Mutations in a minibinder designed against histone H1

The target was histone H1 from Agaricomycetidae.

Target sequence: MTAPKKNSATTSKAKTTSGKSHAASHPSWIDMIKECIASHPDDARTGVSRPAIKKFVESKYKIDVNASTNSQLNRAITSGSEKKIFVLPKGPSGKVKLAPKVSHDAAKEVSR

Starting minibinder sequence: NDEEEAALIALMPERGEIYGKIQNRFWEIEDRLDDRLSDRNARLLYRTYDRTMRIIRRIIFAPQ

Predicted complex (target, then binder):
Amino acid sequence: MTAPKKNSATTSKAKTTSGKSHAASHPSWIDMIKECIASHPDDARTGVSRPAIKKFVESKYKIDVNASTNSQLNRAITSGSEKKIFVLPKGPSGKVKLAPKVSHDAAKEVSR
Amino acid sequence: NDEEEAALIALMPERGEIYGKIQNRFWEIEDRLDDRLSDRNARLLYRTYDRTMRIIRRIIFAPQ
Repeated sequence: MTAPKKNSATTSKAKTTSGKSHAASHPSWIDMIKECIASHPDDARTGVSRPAIKKFVESKYKIDVNASTNSQLNRAITSGSEKKIFVLPKGPSGKVKLAPKVSHDAAKEVSR
Repeated sequence: NDEEEAALIALMPERGEIYGKIQNRFWEIEDRLDDRLSDRNARLLYRTYDRTMRIIRRIIFAPQ
């Protein structure tokens, strides 16, 4: 009489892939903000506001809007501005535009 | 500072919700005023918001 060696795990419930945010598949906040600006051409001249961005992402990506997402939105705006993706012409708390490709300004302060 | 703010919101979620509601109301007011103000006055409004919210954050998340 020997012990059987068959140890196949046959009853494990393997439905672990529940709907995580990976399944919701939203882009980075910077990319969502860019998409929002592109979707609002009437605001392209003045910029889009933070309420407009929040409404866009809630509607399209079903992201819950709350104080935590307010912080994520602000971090993305700051990071995108540092990377020259966004411009905030009226300051860091103002509306957000896509950075233009341009310039005719010869600012020599940045040399060194 | 955004990291410190996020940590406070996670540590005190009920206070974070109050803070977020205040942020939302200011952002909505600023959005409606921005295109009715001169650029100079709009920048003043946004700077005033920044100073006010720093004080409000300190009050809302103060230790008891």

Every structure described here was computed, and all statements about binding were inferred from those models rather than measured.

1. E17->Y/Q23->Y greatly reduced predicted binding relative to the starting design. In the binder's second helix, E17 had grazed target A67, and Q23 had formed a hydrogen bond with target N70. The variant could not be placed reliably on the target, so its contacts were unknown. Replacing the glutamine amide with a bulky ring may have disrupted the pairing with N70, but either tyrosine could have been responsible. The starting design remained the current lead.

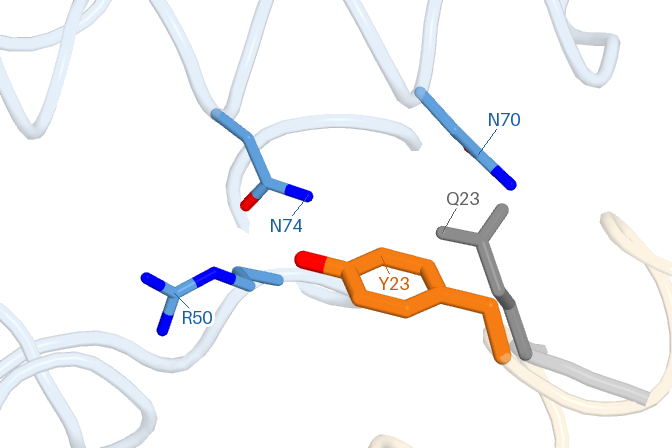
Q23->Y near target R50, N70 and N74, with the variant laid onto the earlier design's pose, the old side chain in gray, the new one in orange and target residues in blue. In every panel, a dashed line is a polar contact in that particular model; the discussion ignores those that don't recur across predictions.

2. With F26->M, predicted affinity increased. Neither side chain at this position in the binder's second helix made a persistent contact with the target, so the contacts did not explain the gain. A flexible methionine might fit better within the binder than a rigid aromatic ring. This variant became the current lead.

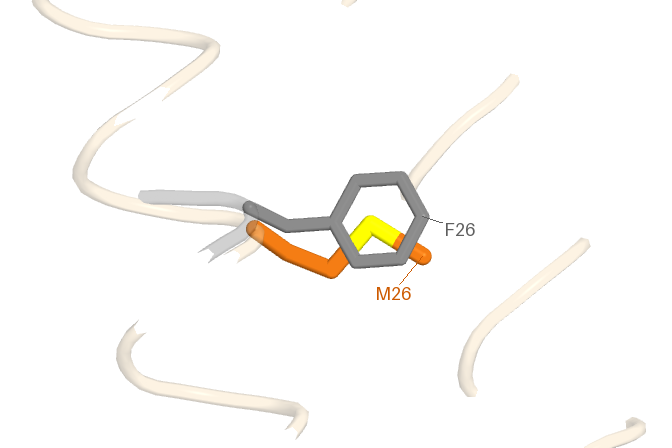
F26->M, with no target residue close enough to be drawn.

3. G20->A/D35->S, both in the second helix, improved predicted binding. Binder G20 had only brushed target A67 and N70, whereas the new methyl group rested against A67. Alanine also favors a helix more than glycine does. Binder S35 gave up the salt bridge between D35 and target K95, and a hydrogen bond from binder E5 to target S71 disappeared as well. A closer fit at A67 was a plausible source of the gain, although the mutations were not tested separately. Both were carried forward.

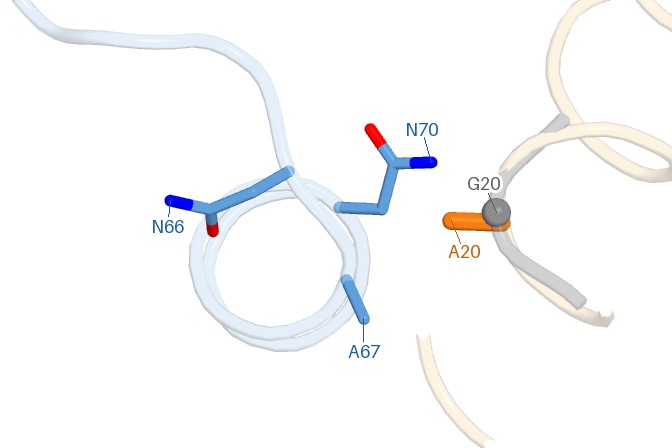
G20->A beside target N66, A67 and N70.

4. Predicted binding was essentially unchanged by M12->Y. The residue lay in the loop between the binder's first two helices, and neither methionine nor tyrosine engaged the target consistently. The current lead was kept.

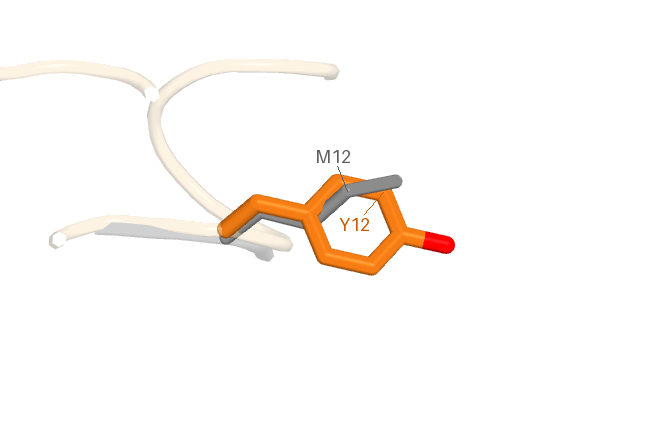
M12->Y, with no target residue near enough to appear.

5. E30->W gave a much poorer predicted binder. E30, in the binder's second helix, had lightly touched target S93, and the tryptophan found no lasting contact. Elsewhere, binder Q23 gained packing against target N70, as did binder D39 against target K90. These changes did not account for so large a decline, though a big hydrophobic ring may have been hard to accommodate at this polar margin. The mutation was discarded.

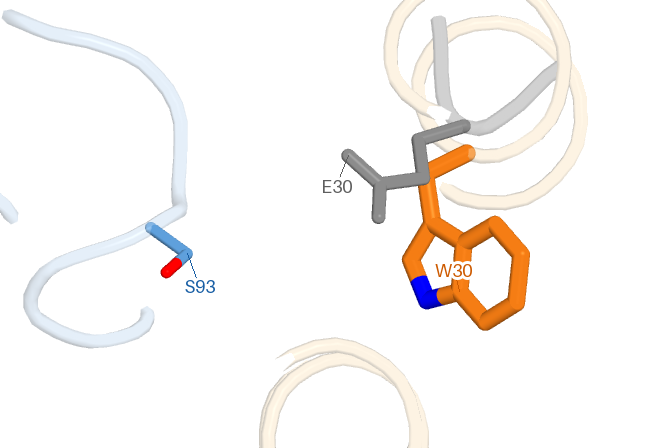
E30->W near target S93.

6. The predicted effect of L11->A/R57->M was neutral. These positions, in the binder's first and third helices, had no regular contact with the target before or after mutation. Trimming the leucine and removing the arginine's charge were tolerated together, but neither mutation was retained.

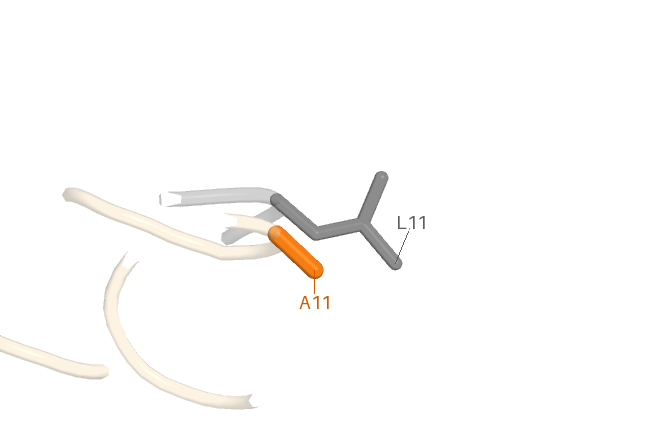
L11->A, with no target residue within drawing range.

7. Predicted affinity decreased with A6->P/E17->D. In the first helix, binder A6 had grazed target S71 and R75, and proline kept only the slight contact with S71. In the current lead, binder E17 formed a hydrogen bond to the backbone of target A67, which the shorter aspartate did not maintain. The variant also lost the hydrogen bond from binder D2 to target T78 and the contact of binder Y49 with target S93, while binder Q23 gained packing against target N70. Distortion of the helix by proline, the aspartate's shorter reach, or both could have caused the decline. The current lead stood.

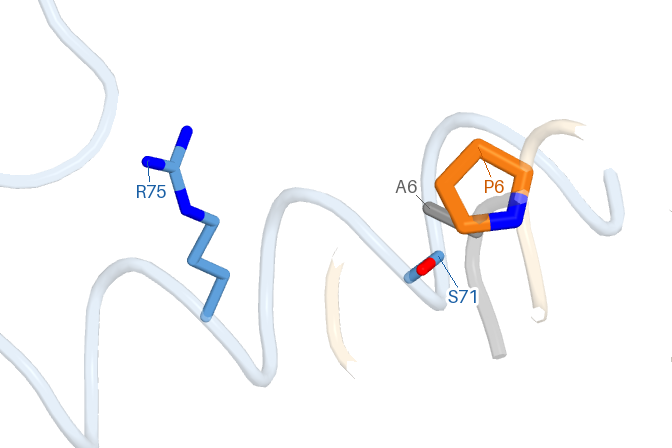
A6->P beside target S71 and R75.

8. E14->A left predicted affinity about the same. Neither residue, early in the binder's second helix, had a sustained contact with the target. The negative charge here appeared dispensable, even against a lysine-rich protein, but the mutation was not carried forward.

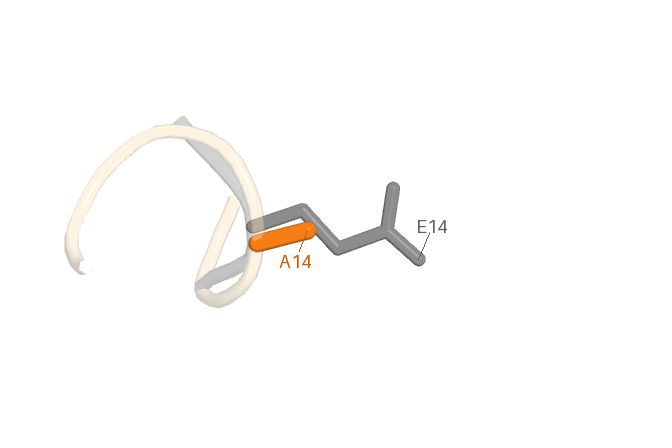
E14->A, with no target residue close enough to be shown.

9. For T52->I, predicted binding was again unchanged. Neither the threonine nor the more hydrophobic isoleucine, in the binder's third helix, engaged the target. Nearby binder Y49 lost its contact with target S93 at no apparent cost, suggesting that this contact contributed little. The current lead was retained.

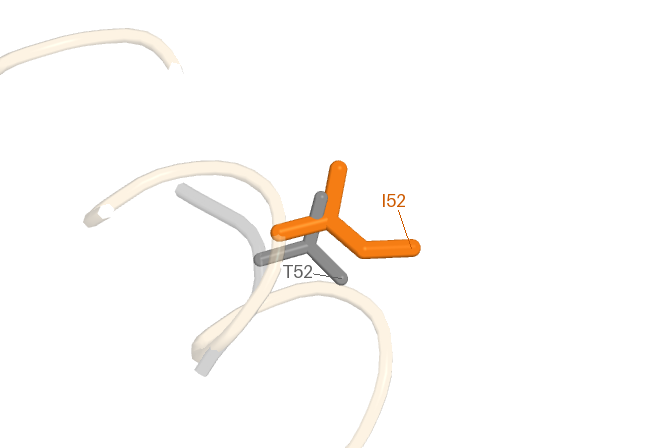
T52->I, with no target residue near enough to be drawn.

10. E3->F/I9->A, both in the first helix, had a strongly negative predicted effect. Binder F3 lay against target R75, which E3 had only skimmed, but the glutamate's complementary charge was gone. Binder I9 had been seated against target A67, and the much smaller alanine scarcely reached it. Loss of this hydrophobic contact was a plausible cause, although a contribution from F3 could not be excluded. Both mutations were dropped.

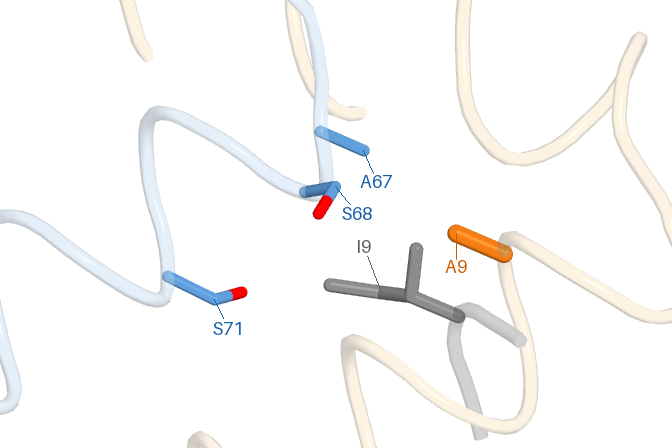
I9->A near target A67, S68 and S71.

11. D2->E produced no appreciable change in predicted affinity. Near the start of the first helix, binder D2 had leaned against target R75 and formed a hydrogen bond with target T78. The longer glutamate preserved both interactions and added packing against T78. Either acidic side chain seemed to suit the site, and the current lead kept D2.

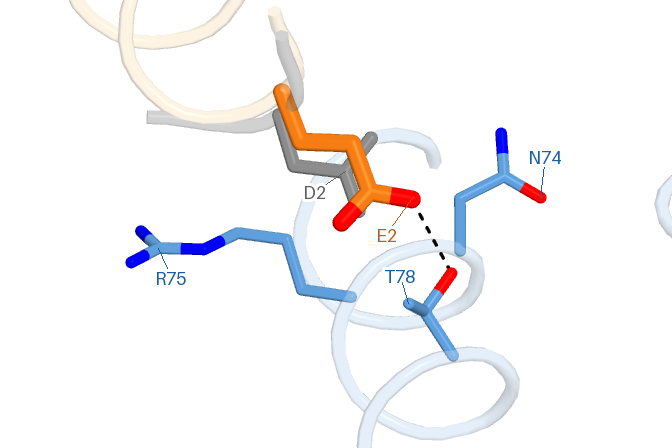
D2->E beside target N74, R75 and T78.

12. Predicted binding was sharply reduced by I9->L/Q23->A. No dependable binding geometry emerged, so the fate of the contact between binder position 9 and target A67 was unknown. Leucine is as large as isoleucine but branches differently, and alanine cannot reproduce the side-chain hydrogen bond from binder Q23 to target N70. As in variant 1, the loss of a reliable pose accompanied replacement of Q23. This pointed to the glutamine, although it was never mutated alone. The variant was set aside.

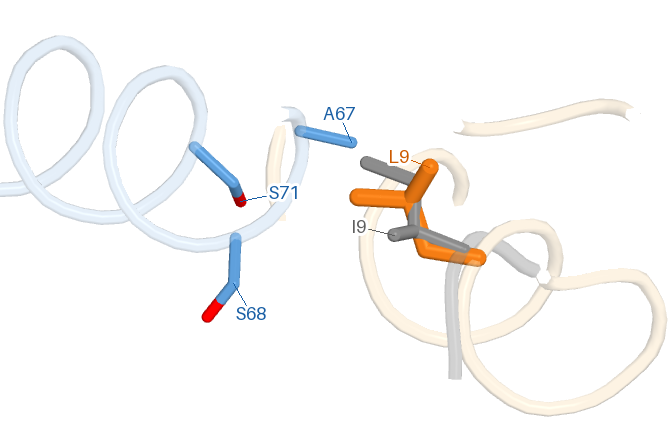
I9->L near target A67, S68 and S71.

13. The D2->S/D34->Q variant was a far poorer predicted binder. Binder S2 still touched target R75 but lost the hydrogen bond to target T78. In the second helix, binder Q34 stayed against target K95 but, being uncharged, could not keep the salt bridge that D34 had made with target K90. Removing acidic groups from beside basic target residues probably weakened the electrostatic match, though the cost could not be divided between the two sites. Neither mutation was kept.

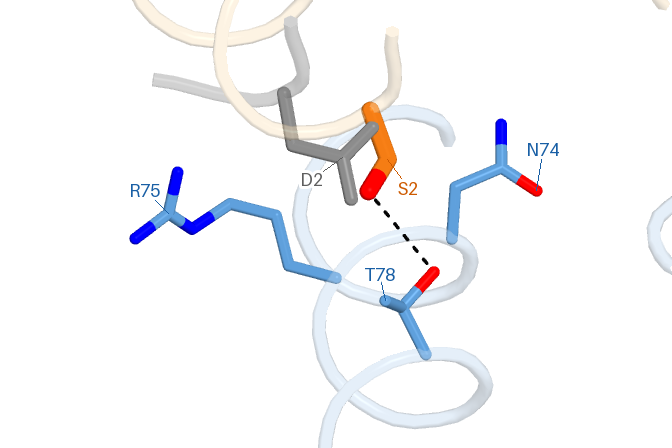
D2->S beside target N74, R75 and T78.

14. L44->R/Y49->G, both in the third helix, increased predicted affinity. Binder position 44 had no persistent target contact as either leucine or arginine, and glycine at position 49 removed the tyrosine's contact with target S93. That contact had already looked expendable in variant 9, but the contacts offered no reason for an improvement, and neither mutation could be credited alone. This variant became the current lead.

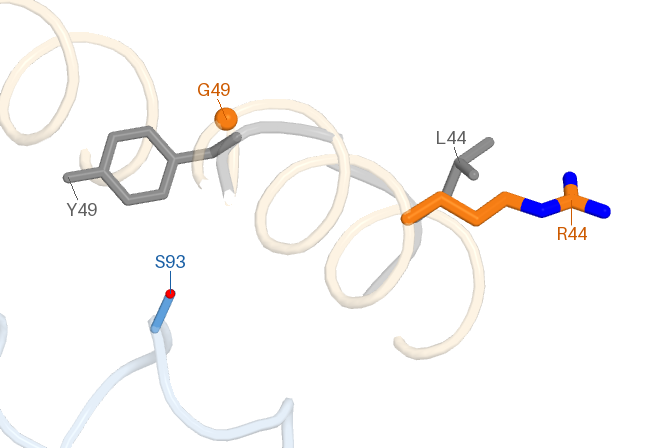
Y49->G and L44->R, shown with target S93.

15. With D2->E/W27->E, predicted binding was about the same as for the current lead. Binder D2 in that design touched target R75, and E2 added packing and a hydrogen bond with target T78. In the second helix, binder W27 had spread across target R50, P51, K54, N70 and N74. E27 remained against R50 and P51, lost the asparagine contacts and formed a salt bridge with K54. Binder D31 also lost its salt bridge to target K95, and binder D34 no longer lay against that lysine. Charge pairing with K54, perhaps helped by E2, may have offset these losses. The mutations were not adopted.

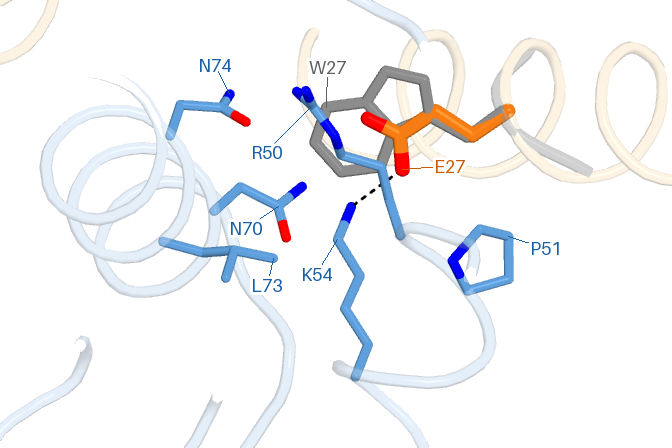
W27->E among target R50, P51, K54, N70, L73 and N74.

16. I9->V had a neutral predicted effect. The valine in the binder's first helix still rested on target A67, and binder D2 gained a contact with target N74. Valine shares isoleucine's branching next to the backbone, which may have preserved the fit, although the alanine and leucine at this position had been tested only alongside other mutations. The current lead kept I9.

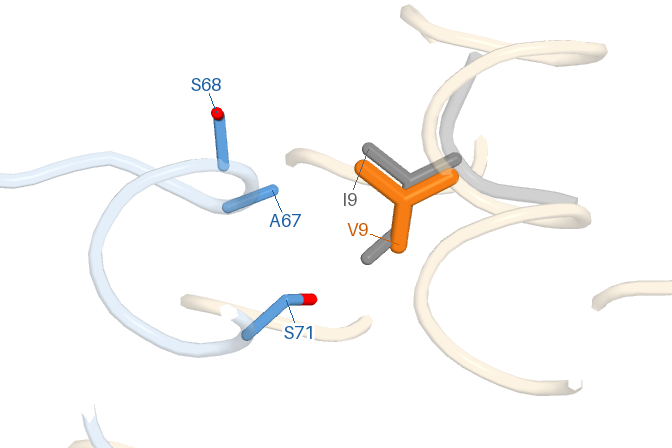
I9->V near target A67, S68 and S71.

The best design overall was variant 14, which carried G20->A/F26->M/D35->S/L44->R/Y49->G. It was a far better predicted binder than the starting design, and its interface was modelled with confidence.

Final minibinder sequence: NDEEEAALIALMPERGEIYAKIQNRMWEIEDRLDSRLSDRNARRLYRTGDRTMRIIRRIIFAPQ

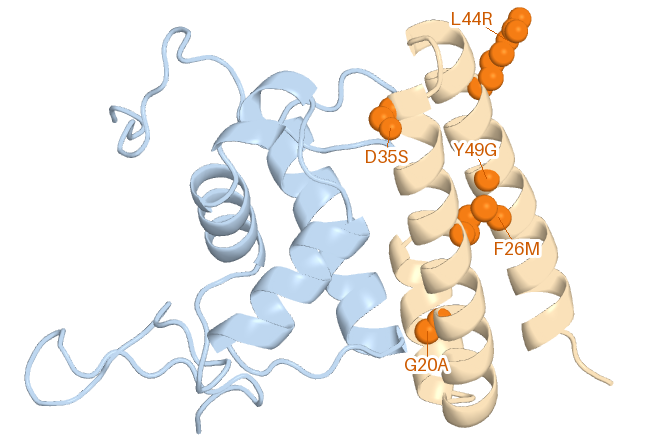
The whole final complex, with the target in pale blue, the binder in pale orange and the side chains that differ from the start as orange spheres.

For this target, the predictions favored compact nonpolar contacts with target A67, supplied by isoleucine or valine at binder position 9 and alanine at position 20, with binder E17 long enough to reach the A67 backbone. They favored keeping the amides of binder Q23 and N24, which both formed hydrogen bonds with target N70, while N24 also bonded to target K54. Binder W27 covered the patch around target R50, P51 and K54, although glutamate was tolerated there alongside D2->E.

The target's basic residues were matched by acidic side chains: aspartate or glutamate at binder position 2 beside target R75, binder D31 at target S49 and K95, and binder D34 and D39 at target K90. Binder A42, R43 and Y46 also lay against K90, and R43 formed a hydrogen bond with the backbone of target P89. These three residues, like N24, D31 and D39, were never mutated, so their importance rested on modelled contacts alone. The contacts of binder D35 and Y49 appeared dispensable.

The predictions disfavored tryptophan at binder position 30. With the caution that the mutations came in pairs, they also argued against replacing Q23, shrinking I9 to alanine, shortening E17, placing proline in the first helix, and removing the charges of D2 and D34.